# A helical minibinder against a Streptomyces beta-trefoil lectin domain

The target is a ricin-type beta-trefoil lectin domain protein from the Streptomyces griseus group, and the sequence may represent only one domain of it.

Target sequence: MILRPFKTLAQRRLFKGVLACAVLTGALQGTAEAAEPAESSGPLPLTFQIRSVEYGECAYPQSGAPHTIRMDPCSATDLSERWFFNPLTSQVTNARAATLGLCMTAELSGLDKTVTMQPCDTSSSYQRWELYTLNGGTYMAVANGSGNVLTPRQEGRDWDTWQIGGPFQRLTFPLL

The site is a largely hydrophobic surface of strands and loops, contacted by a 64-residue binder with three helices.

Starting binder: MDFLLELMNKTLKEKIKLLKEWIEIYEKLYEEMVEKGSDDETIKTAMVLLEMMKNNLEEVESRM

Here is the predicted structure of the unmutated complex.
């Protein structure tokens, strides 16, 4: 574990990354901003959970292809619950080894609205994701023109995209 | 404001600057993890993220 025990050597860079977020605790020097959120000093900074507000659980891609998305109790040490957002491509990737090189992809061809992990393709609008804030809640929409949002489903069911229908589709994205 | 929400509201120029900073963070992280003998899966994930960021930055800058 590296970032926090000796972060003083790279303070100008590491703290810039931390300062771009709500200030966190957990570094050797400690940083604090809004409400003293714990600084994620885990091995993969700038990763986040995708957490269902209604169910209180975190999204993960299954290990077997096509890596459909399900949810389990949130764990900061579970790499499958760590996601990364590429700000230039708007693609979402996951830290699970089986999904490296794959991107969160909405709506396989045809009528299947299931979300899967597929080879990253910057030309695909089915792999571009945006956030919308509506009535105090946040939704994650695929930028393919459908208006559909990433939709949590109860345990044992694959997540999909669906039209906005209510608070059950609200998500949070805690930084780890 | 949520970190991800703030990120998505930035201009292209601001996103490029952030990605350069993120690349530097991950370069140092990768070196430290290798030096300390961190878990292989985590090192591989960090390397893949780093390569992806560098490739995307190069592609965007080549179009400007």
């Amino acid at each position: 574990m590296i970032l926090r025990p000796f972060k003083t050597l790279a303070q100008r860079r590491l703290f810039k990354g931390v300062l771009a977020c709500a200030v966190l605790t957990g570094a050797l020097q400690g940083t604090a901003e809004a409400a003293e959120p714990a600084e994620s000093s885990g091995p993969l900074p700038l990763t986040f959970q995708i957490r269902s507000v209604e169910y209180g659980e975190c999204a993960y891609p299954q290990s077997g292809a096509p890596h459909t998305i399900r949810m389990d109790p949130c764990s900061a040490t579970d790499l499958s619950e760590r996601w990364f957002f590429n700000p230039l491509t708007s693609q979402v990737t996951n830290a699970r080894a089986a999904t490296l090189g794959l991107c969160m992809t909405a709506e396989l061809s045809g009528l299947d609205k299931t979300v899967t992990m597929q080879p990253c393709d910057t030309s695909s609008s089915y792999q571009r994701w945006e956030l919308y804030t509506l009535n105090g809640g946040t939704y994650m929409a695929v930028a393919n023109g459908s208006g559909n949002v990433l939709t949590p489903r109860q345990e044992g069911r694959d997540w999909d995209t669906w039209q906005i229908g209510g608070p059950f589709q609200r998500l949070t994205f805690p930084l780890l | 404001m949520d970190f991800l929400l703030e990120l998505m509201n930035k201009t292209l120029k601001e996103k490029i600057k952030l990605l350069k900073e993120w690349i530097e963070i991950y370069e140092k992280l990768y070196e430290e993890m290798v030096e300390k003998g961190s878990d292989d899966e985590t090192i591989k994930t960090a390397m893949v993220l780093l390569e992806m960021m560098k490739n995307n930055l190069e592609e965007v800058e080549s179009r400007m």

All structures and binding effects here are computed, and however plausible, none has been measured.

Binder helix 1 lies against the target's Phe48, Phe85, Leu131 and Phe173. Helix 2 spans target residues 43 to 46 and the loop bearing Pro87, while helix 3 reaches the target's Phe84, Ala95, Ala97 and Leu100. Edited residues always belong to the binder. Each variant is made from and compared with the current lead, initially the starting design.

## Helix 1 and the binder's periphery

Isoleucine in place of Leu4, with arginine in place of Glu41, is computed to be strongly unfavorable. No reliable binding mode emerges. Leu4 normally sits among the target's Phe48, Phe85, Leu131 and Phe173, where a beta-branched isomer may fit poorly. Glu41, in helix 3, touches the target's Leu79 and Ala97 and hydrogen-bonds to the Ala97 backbone. Either edit could be responsible.

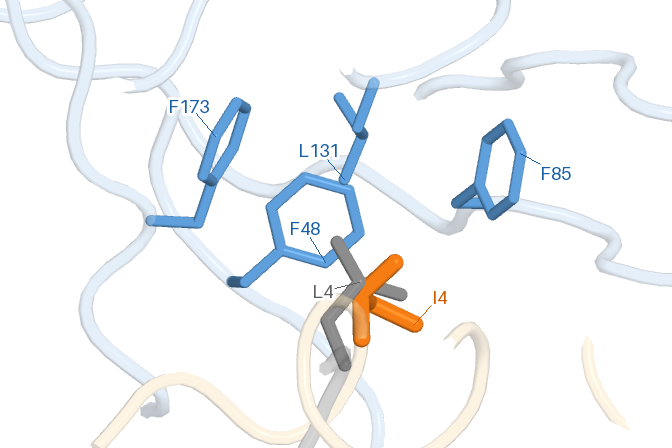
Isoleucine in place of Leu4 near target Phe48, Phe85, Leu131 and Phe173, with the old side chain gray, the new one orange and target residues blue. In every panel, a dashed line is a polar contact in that particular model; the text goes by what most predictions agree on, which may be fewer bonds.

With tryptophan in place of Leu5 and phenylalanine in place of Leu7, predicted affinity is much lower. Trp5 keeps the target's Leu131 and adds Thr133, and Phe7 meets the target's Phe85 and Pro87 as leucine does. The binder shifts, however, suggesting that it accommodates the extra bulk at a cost.

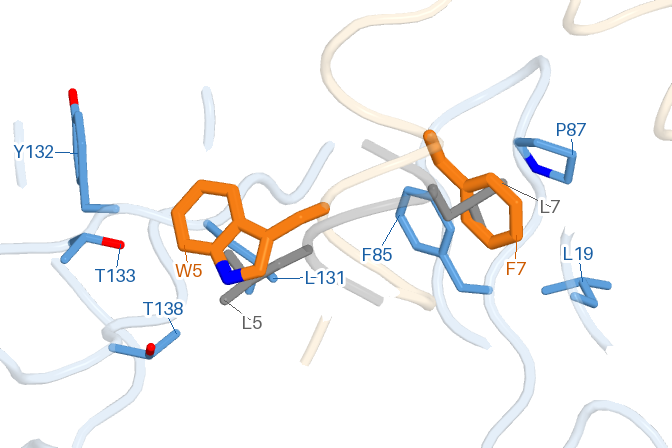
Tryptophan in place of Leu5 and phenylalanine in place of Leu7, with target Phe85, Pro87, Leu131 and Thr133.

Arginine in place of Glu24 and threonine in place of Ser38 leave predicted affinity essentially unchanged. Neither position, in helix 2 and the following loop respectively, holds a steady target contact before or after. The binder moves and its Met52 gains the target's Thr93, without evident benefit, so the starting design remains the current lead.

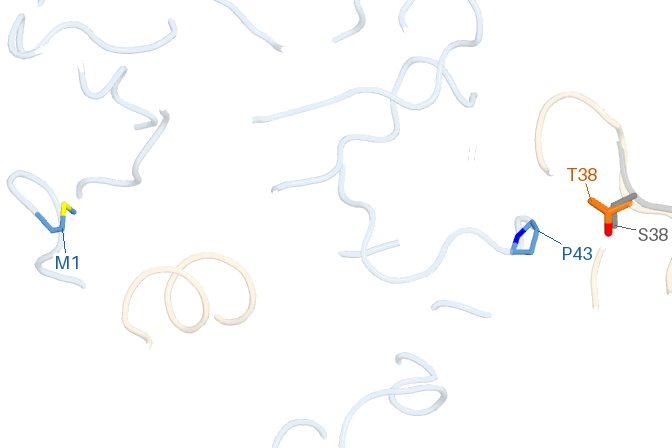
Threonine in place of Ser38, with target Met1 and Pro43.

## Helix 2 and the target's proline-bearing loops

Predicted affinity is far lower with valine in place of Tyr26 and glutamine in place of Ala46, and the binder cannot be placed with confidence. Tyr26 rests against the target's Leu44 and Pro45 and hydrogen-bonds to the Pro45 backbone, a bond valine's side chain cannot make. Ala46, in helix 3, only grazes the target's Leu44, and glutamine may crowd that spot.

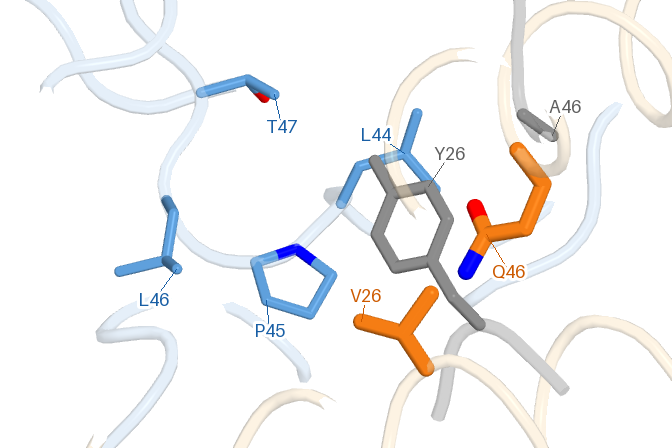
Valine in place of Tyr26 and glutamine in place of Ala46, with target Leu44, Pro45 and Leu46.

A variant with leucine in place of Phe3, tryptophan in place of Tyr26 and leucine in place of Ala46 is computed to be highly unfavorable. Its position on the target is uncertain. It shrinks the helix 1 side chain covering the target's Leu46 and Leu175, removes the tyrosine hydroxyl and adds bulk near the target's Leu44. These effects cannot be separated.

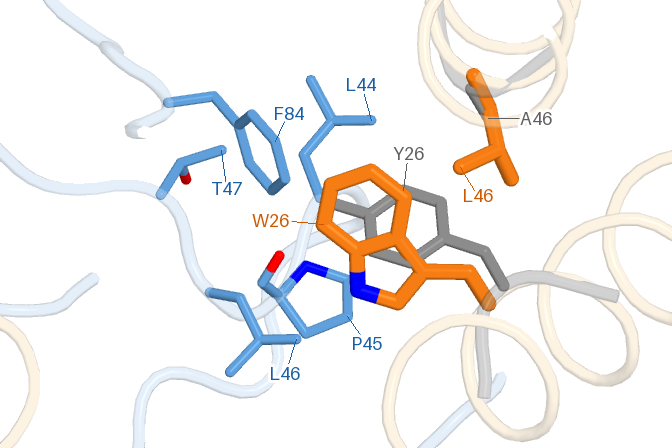
Tryptophan in place of Tyr26 and leucine in place of Ala46, overlaid on the earlier pose near target Leu44, Pro45 and Phe84.

Arginine in place of Lys15, together with lysine in place of Glu41, gives much lower predicted affinity. Arg15 retains lysine's contact with the target's Pro87 and adds a hydrogen bond to its backbone. The binder shifts, bringing its Met52 to the target's Thr93, while Lys41 loses the target's Leu79 and Ala97, including the backbone bond. That loss is the likelier cause.

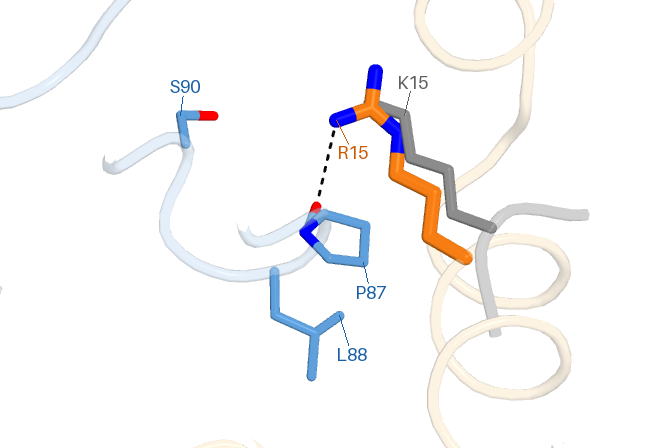
Arginine in place of Lys15, with target Pro87, Leu88 and Ser90.

## The hydrophobic face across the helices

The pairing of aspartate in place of Leu7 and arginine in place of Lys36 is computed to be very unfavorable. No dependable complex results. Lys36, in helix 2, has no steady target contact, so suspicion falls on the charge introduced where Leu7 meets the target's nonpolar Phe85 and Pro87.

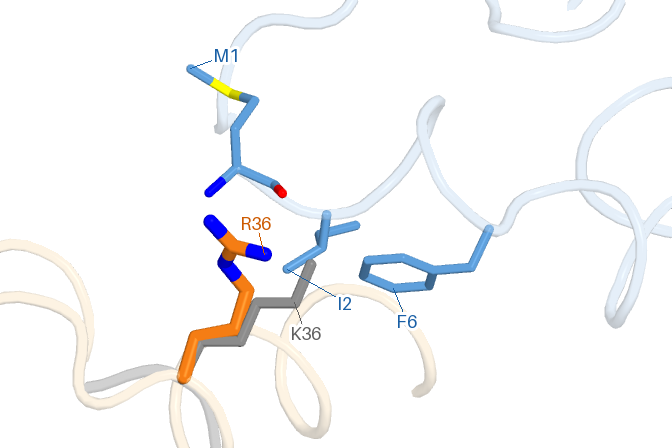
Arginine in place of Lys36, overlaid on the earlier pose with target Met1, Ile2 and Phe6.

Glutamate in place of Phe3 and leucine in place of Met33 make predicted affinity far lower and leave the binding mode unresolved. Met33, in helix 2, only brushes the target's Pro43. The more drastic edit sets a carboxylate where a ring covers the target's Leu46 and Leu175, which cannot compensate for its lost hydration.

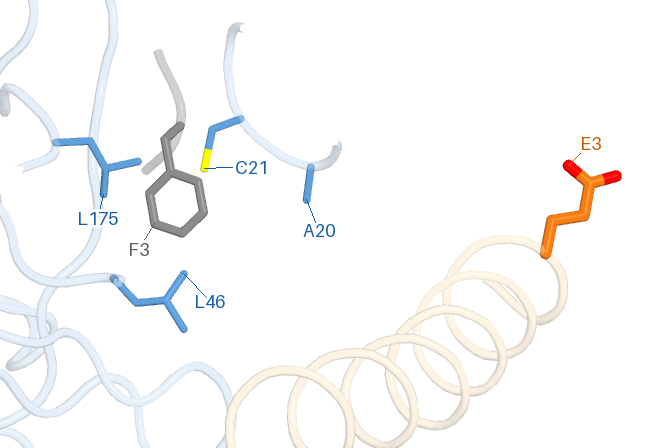
Glutamate in place of Phe3, overlaid on the earlier pose near target Leu46 and Leu175.

With methionine in place of Tyr26 and phenylalanine in place of Met52, the variant is computed to be strongly unfavorable. It has no well-defined placement. Methionine is hydrophobic but cannot reproduce tyrosine's bond to the target's Pro45 backbone. In helix 3, a rigid ring may also fit the target's Phe84 less readily than flexible Met52.

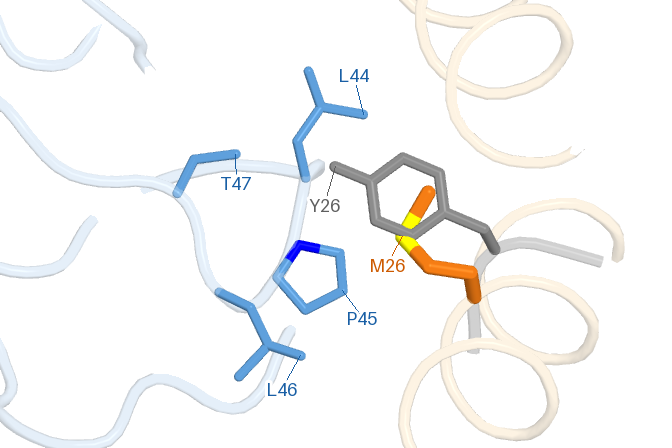
Methionine in place of Tyr26, with target Leu44, Pro45 and Leu46.

Predicted affinity is much lower for tyrosine in place of Leu5 with phenylalanine in place of Leu7. Tyr5 keeps the target's Leu131, touches Thr138 and hydrogen-bonds to Thr133 and Thr138, while Phe7 retains the target's Phe85 and Pro87. The binder shifts, and its Met52 reaches the target's Thr93. These gains do not explain the result. Both variants with aromatics at 5 and 7 share Phe7, but neither isolates it.

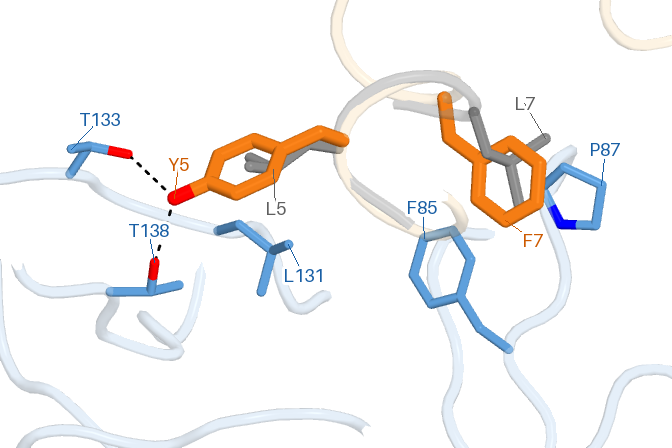
Tyrosine in place of Leu5 and phenylalanine in place of Leu7, with the old binder overlaid on the new pose near target Phe85, Pro87, Leu131, Thr133 and Thr138.

Leucine in place of Lys28, combined with phenylalanine in place of Glu41, is computed to be markedly unfavorable. As the binder moves, position 28 in helix 2 trades the target's Ala10 for a glancing contact with its Lys16. Phe41 still touches the target's Leu79 and Ala97 but forms no backbone hydrogen bond, suggesting that nonpolar contact alone is insufficient here.

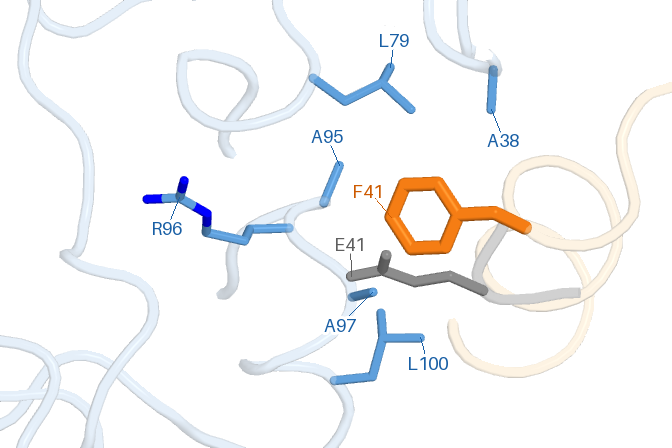
Phenylalanine in place of Glu41, with target Leu79, Ala97 and Leu100.

Serine in place of Met8 and asparagine in place of Glu24 yield far lower predicted affinity, with no trustworthy pose. Glu24 has no stable target partner, whereas Met8 extends from helix 1 to the target's Phe85, Glu130 and Leu131. Serine is probably too short and polar to fill that space.

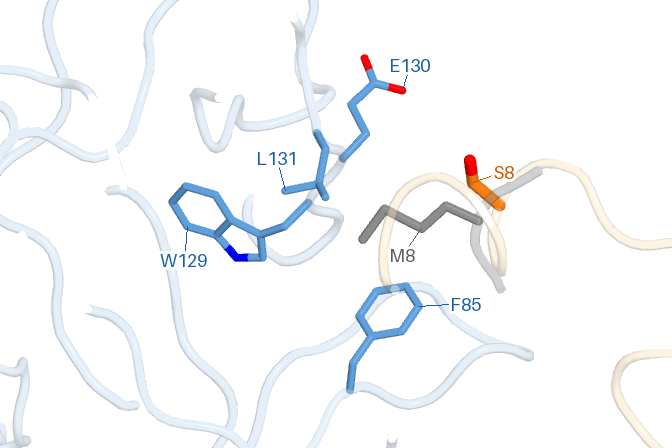
Serine in place of Met8, with target Phe85, Glu130 and Leu131.

Aspartate in place of Leu7, alanine in place of Leu19 and arginine in place of Glu21 are together computed to be very unfavorable. The complex is again poorly defined. Leu19, in helix 2, contacts the target's Pro87 and Leu88, and nearby Glu21 has no steady target partner. Asp7 recurs from an earlier unfavorable variant and could suffice to explain the loss.

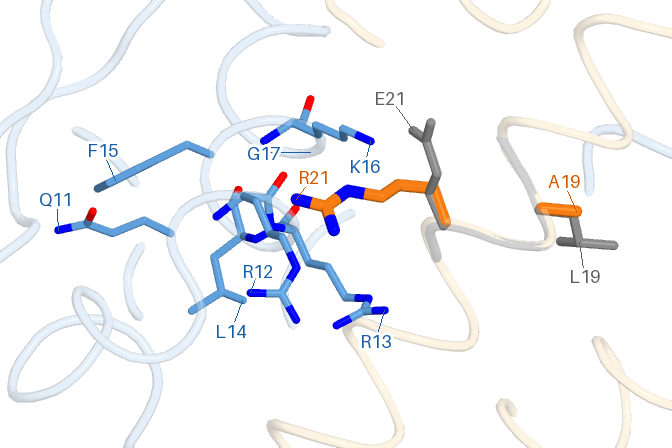
Alanine in place of Leu19 and arginine in place of Glu21, overlaid on the earlier pose with target residues Gln11 to Gly17.

For serine in place of Phe3, arginine in place of Glu21 and arginine in place of Val60, predicted affinity is much lower. No convincing arrangement is found. Serine is too small to cover the target's Leu46 and Leu175 as Phe3 does, and Arg60 puts a charge where helix 3 skims the target's Leu88. Either change is a plausible cause.

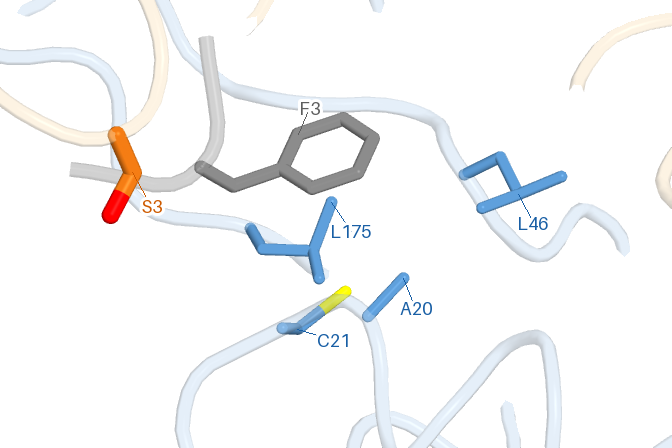
Serine in place of Phe3, overlaid on the earlier pose near target Leu46 and Leu175.

## Helix 2 and the edges of the site

Arginine in place of Lys15, with arginine in place of Glu27, is computed to be favorable, and this variant becomes the current lead. The binder shifts, and Arg15 again adds a backbone hydrogen bond to its contact with the target's Pro87. Position 27 makes no steady target contact with either residue. The guanidinium bond is the likelier benefit, which strengthens the case against Lys41 in the earlier Arg15 variant.

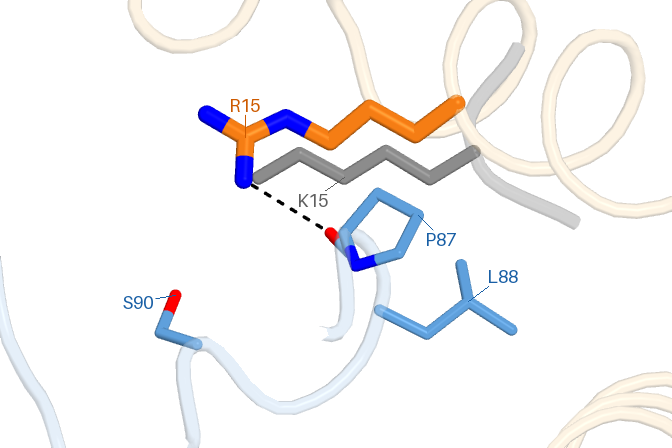
Arginine in place of Lys15, with target Pro87, Leu88 and Ser90.

Predicted affinity is far lower with tyrosine in place of Glu24 and leucine in place of Val48. Position 24 still has no steady target contact, Leu48 in helix 3 meets the target's Leu100 as valine does, and binder Ile16 gains the target's Leu88. The contacts offer no clear explanation.

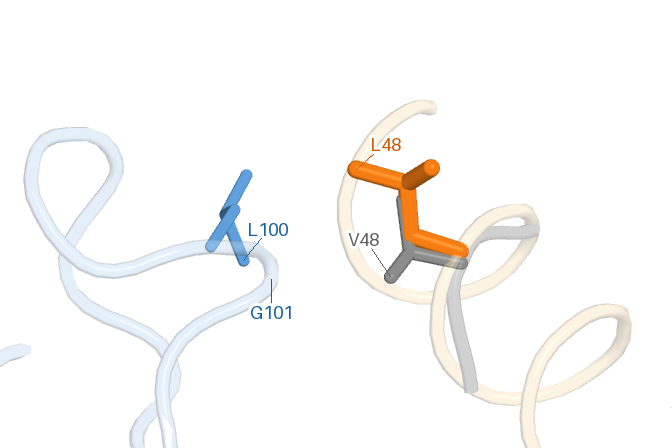
Leucine in place of Val48, with target Leu100 and Gly101.

Phenylalanine in place of Asp2 and methionine in place of Ile25 are computed to be strongly unfavorable, leaving no reliable pose. In the current lead, Asp2 only grazes the target's Phe173 and Ile25 its Pro45. Such light contacts do not account for the loss, although removing an acid from the start of helix 1 could destabilize it.

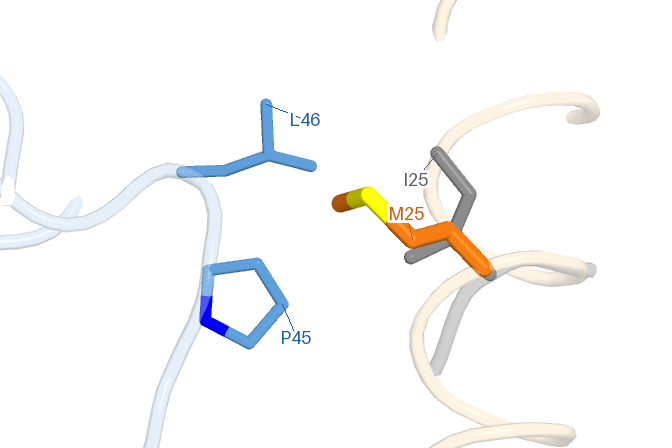
Methionine in place of Ile25, overlaid on the earlier pose near target Pro45 and Leu46.

With threonine in place of Leu19 and valine in place of Glu21, predicted affinity is higher, and both edits join the current lead. Thr19 keeps the target's Leu88 but gives up Pro87, and Val21 makes no steady target contact. Binder Arg15 gains a hydrogen bond to the target's Ser90, while binder Met52 and Asn56 reach the target's Asn86 and Leu88, respectively. The smaller residue at 19 may let this loop settle closer, though neither edit is isolated.

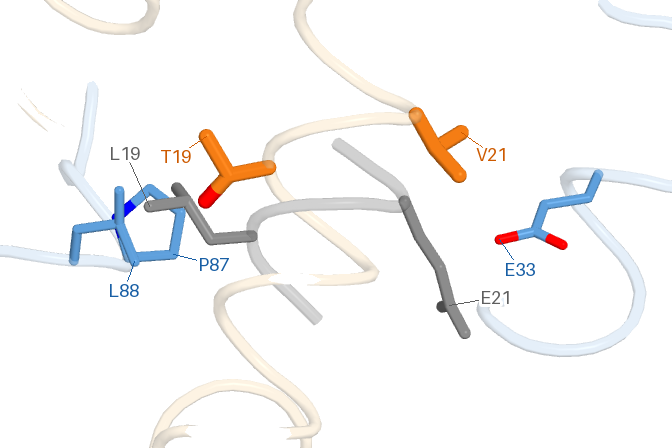
Threonine in place of Leu19 and valine in place of Glu21, with target Glu33, Pro87 and Leu88.

Serine in place of Asp2, glutamate in place of Lys17 and alanine in place of Leu29 are computed to be favorable, and all are carried forward. Positions 2 and 17 lack steady target contacts before and after, and Ala29 keeps the target's Pro45. Binder Ile25 gains the target's Pro45 and Leu46, and binder Tyr26 its Phe84. In exchange, binder Phe3 loses the target's Leu46 and binder Asn56 its Leu88. Alanine may allow helix 2 a closer approach, but the credit cannot be assigned.

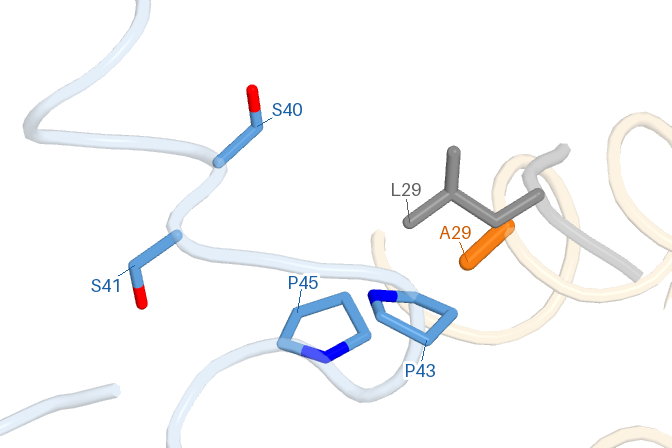
Alanine in place of Leu29, with target Pro43 and Pro45.

## The complete interface

This last variant is the best overall, with a confidently modelled interface and much higher predicted affinity than the start. It carries Ser2, Arg15, Glu17, Thr19, Val21, Arg27 and Ala29.

Final binder: MSFLLELMNKTLKERIELTKVWIEIYRKAYEEMVEKGSDDETIKTAMVLLEMMKNNLEEVESRM

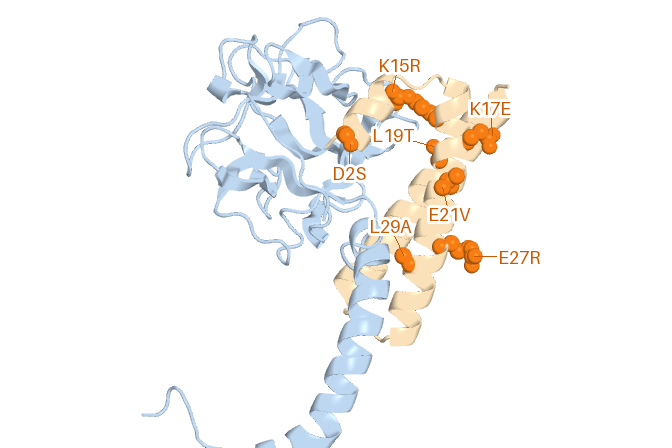
The final complex, with the target pale blue, the binder pale orange and side chains that differ from the start as orange spheres.

Because edits come in groups, preferences at single positions are inferences. The predictions favor keeping the hydrophobic face of binder helix 1: Phe3 against the target's Leu175, and Leu4, Leu5, Leu7 and Met8 over the patch around the target's Phe85 and Leu131. Binder Trp22, Leu49, Met52 and Met53 cover the target's Phe84, although only Met52 among them is ever varied.

They also favor side chains that can hydrogen-bond to the target's backbone, with binder Arg15 reaching Pro87, Tyr26 reaching Pro45, Glu41 reaching Ala97 and the unedited Thr45 reaching Ala95. Smaller residues at binder positions 19 and 29, threonine and alanine, appear to suit the neighboring target loops.

The predictions argue against charged or small polar residues at binder positions 3, 7 and 8, paired aromatics at 5 and 7, and replacing Tyr26 or Glu41. Added bulk at 46 and 48 also appears only in variants computed to be unfavorable, and extra contacts alone do not ensure higher predicted affinity.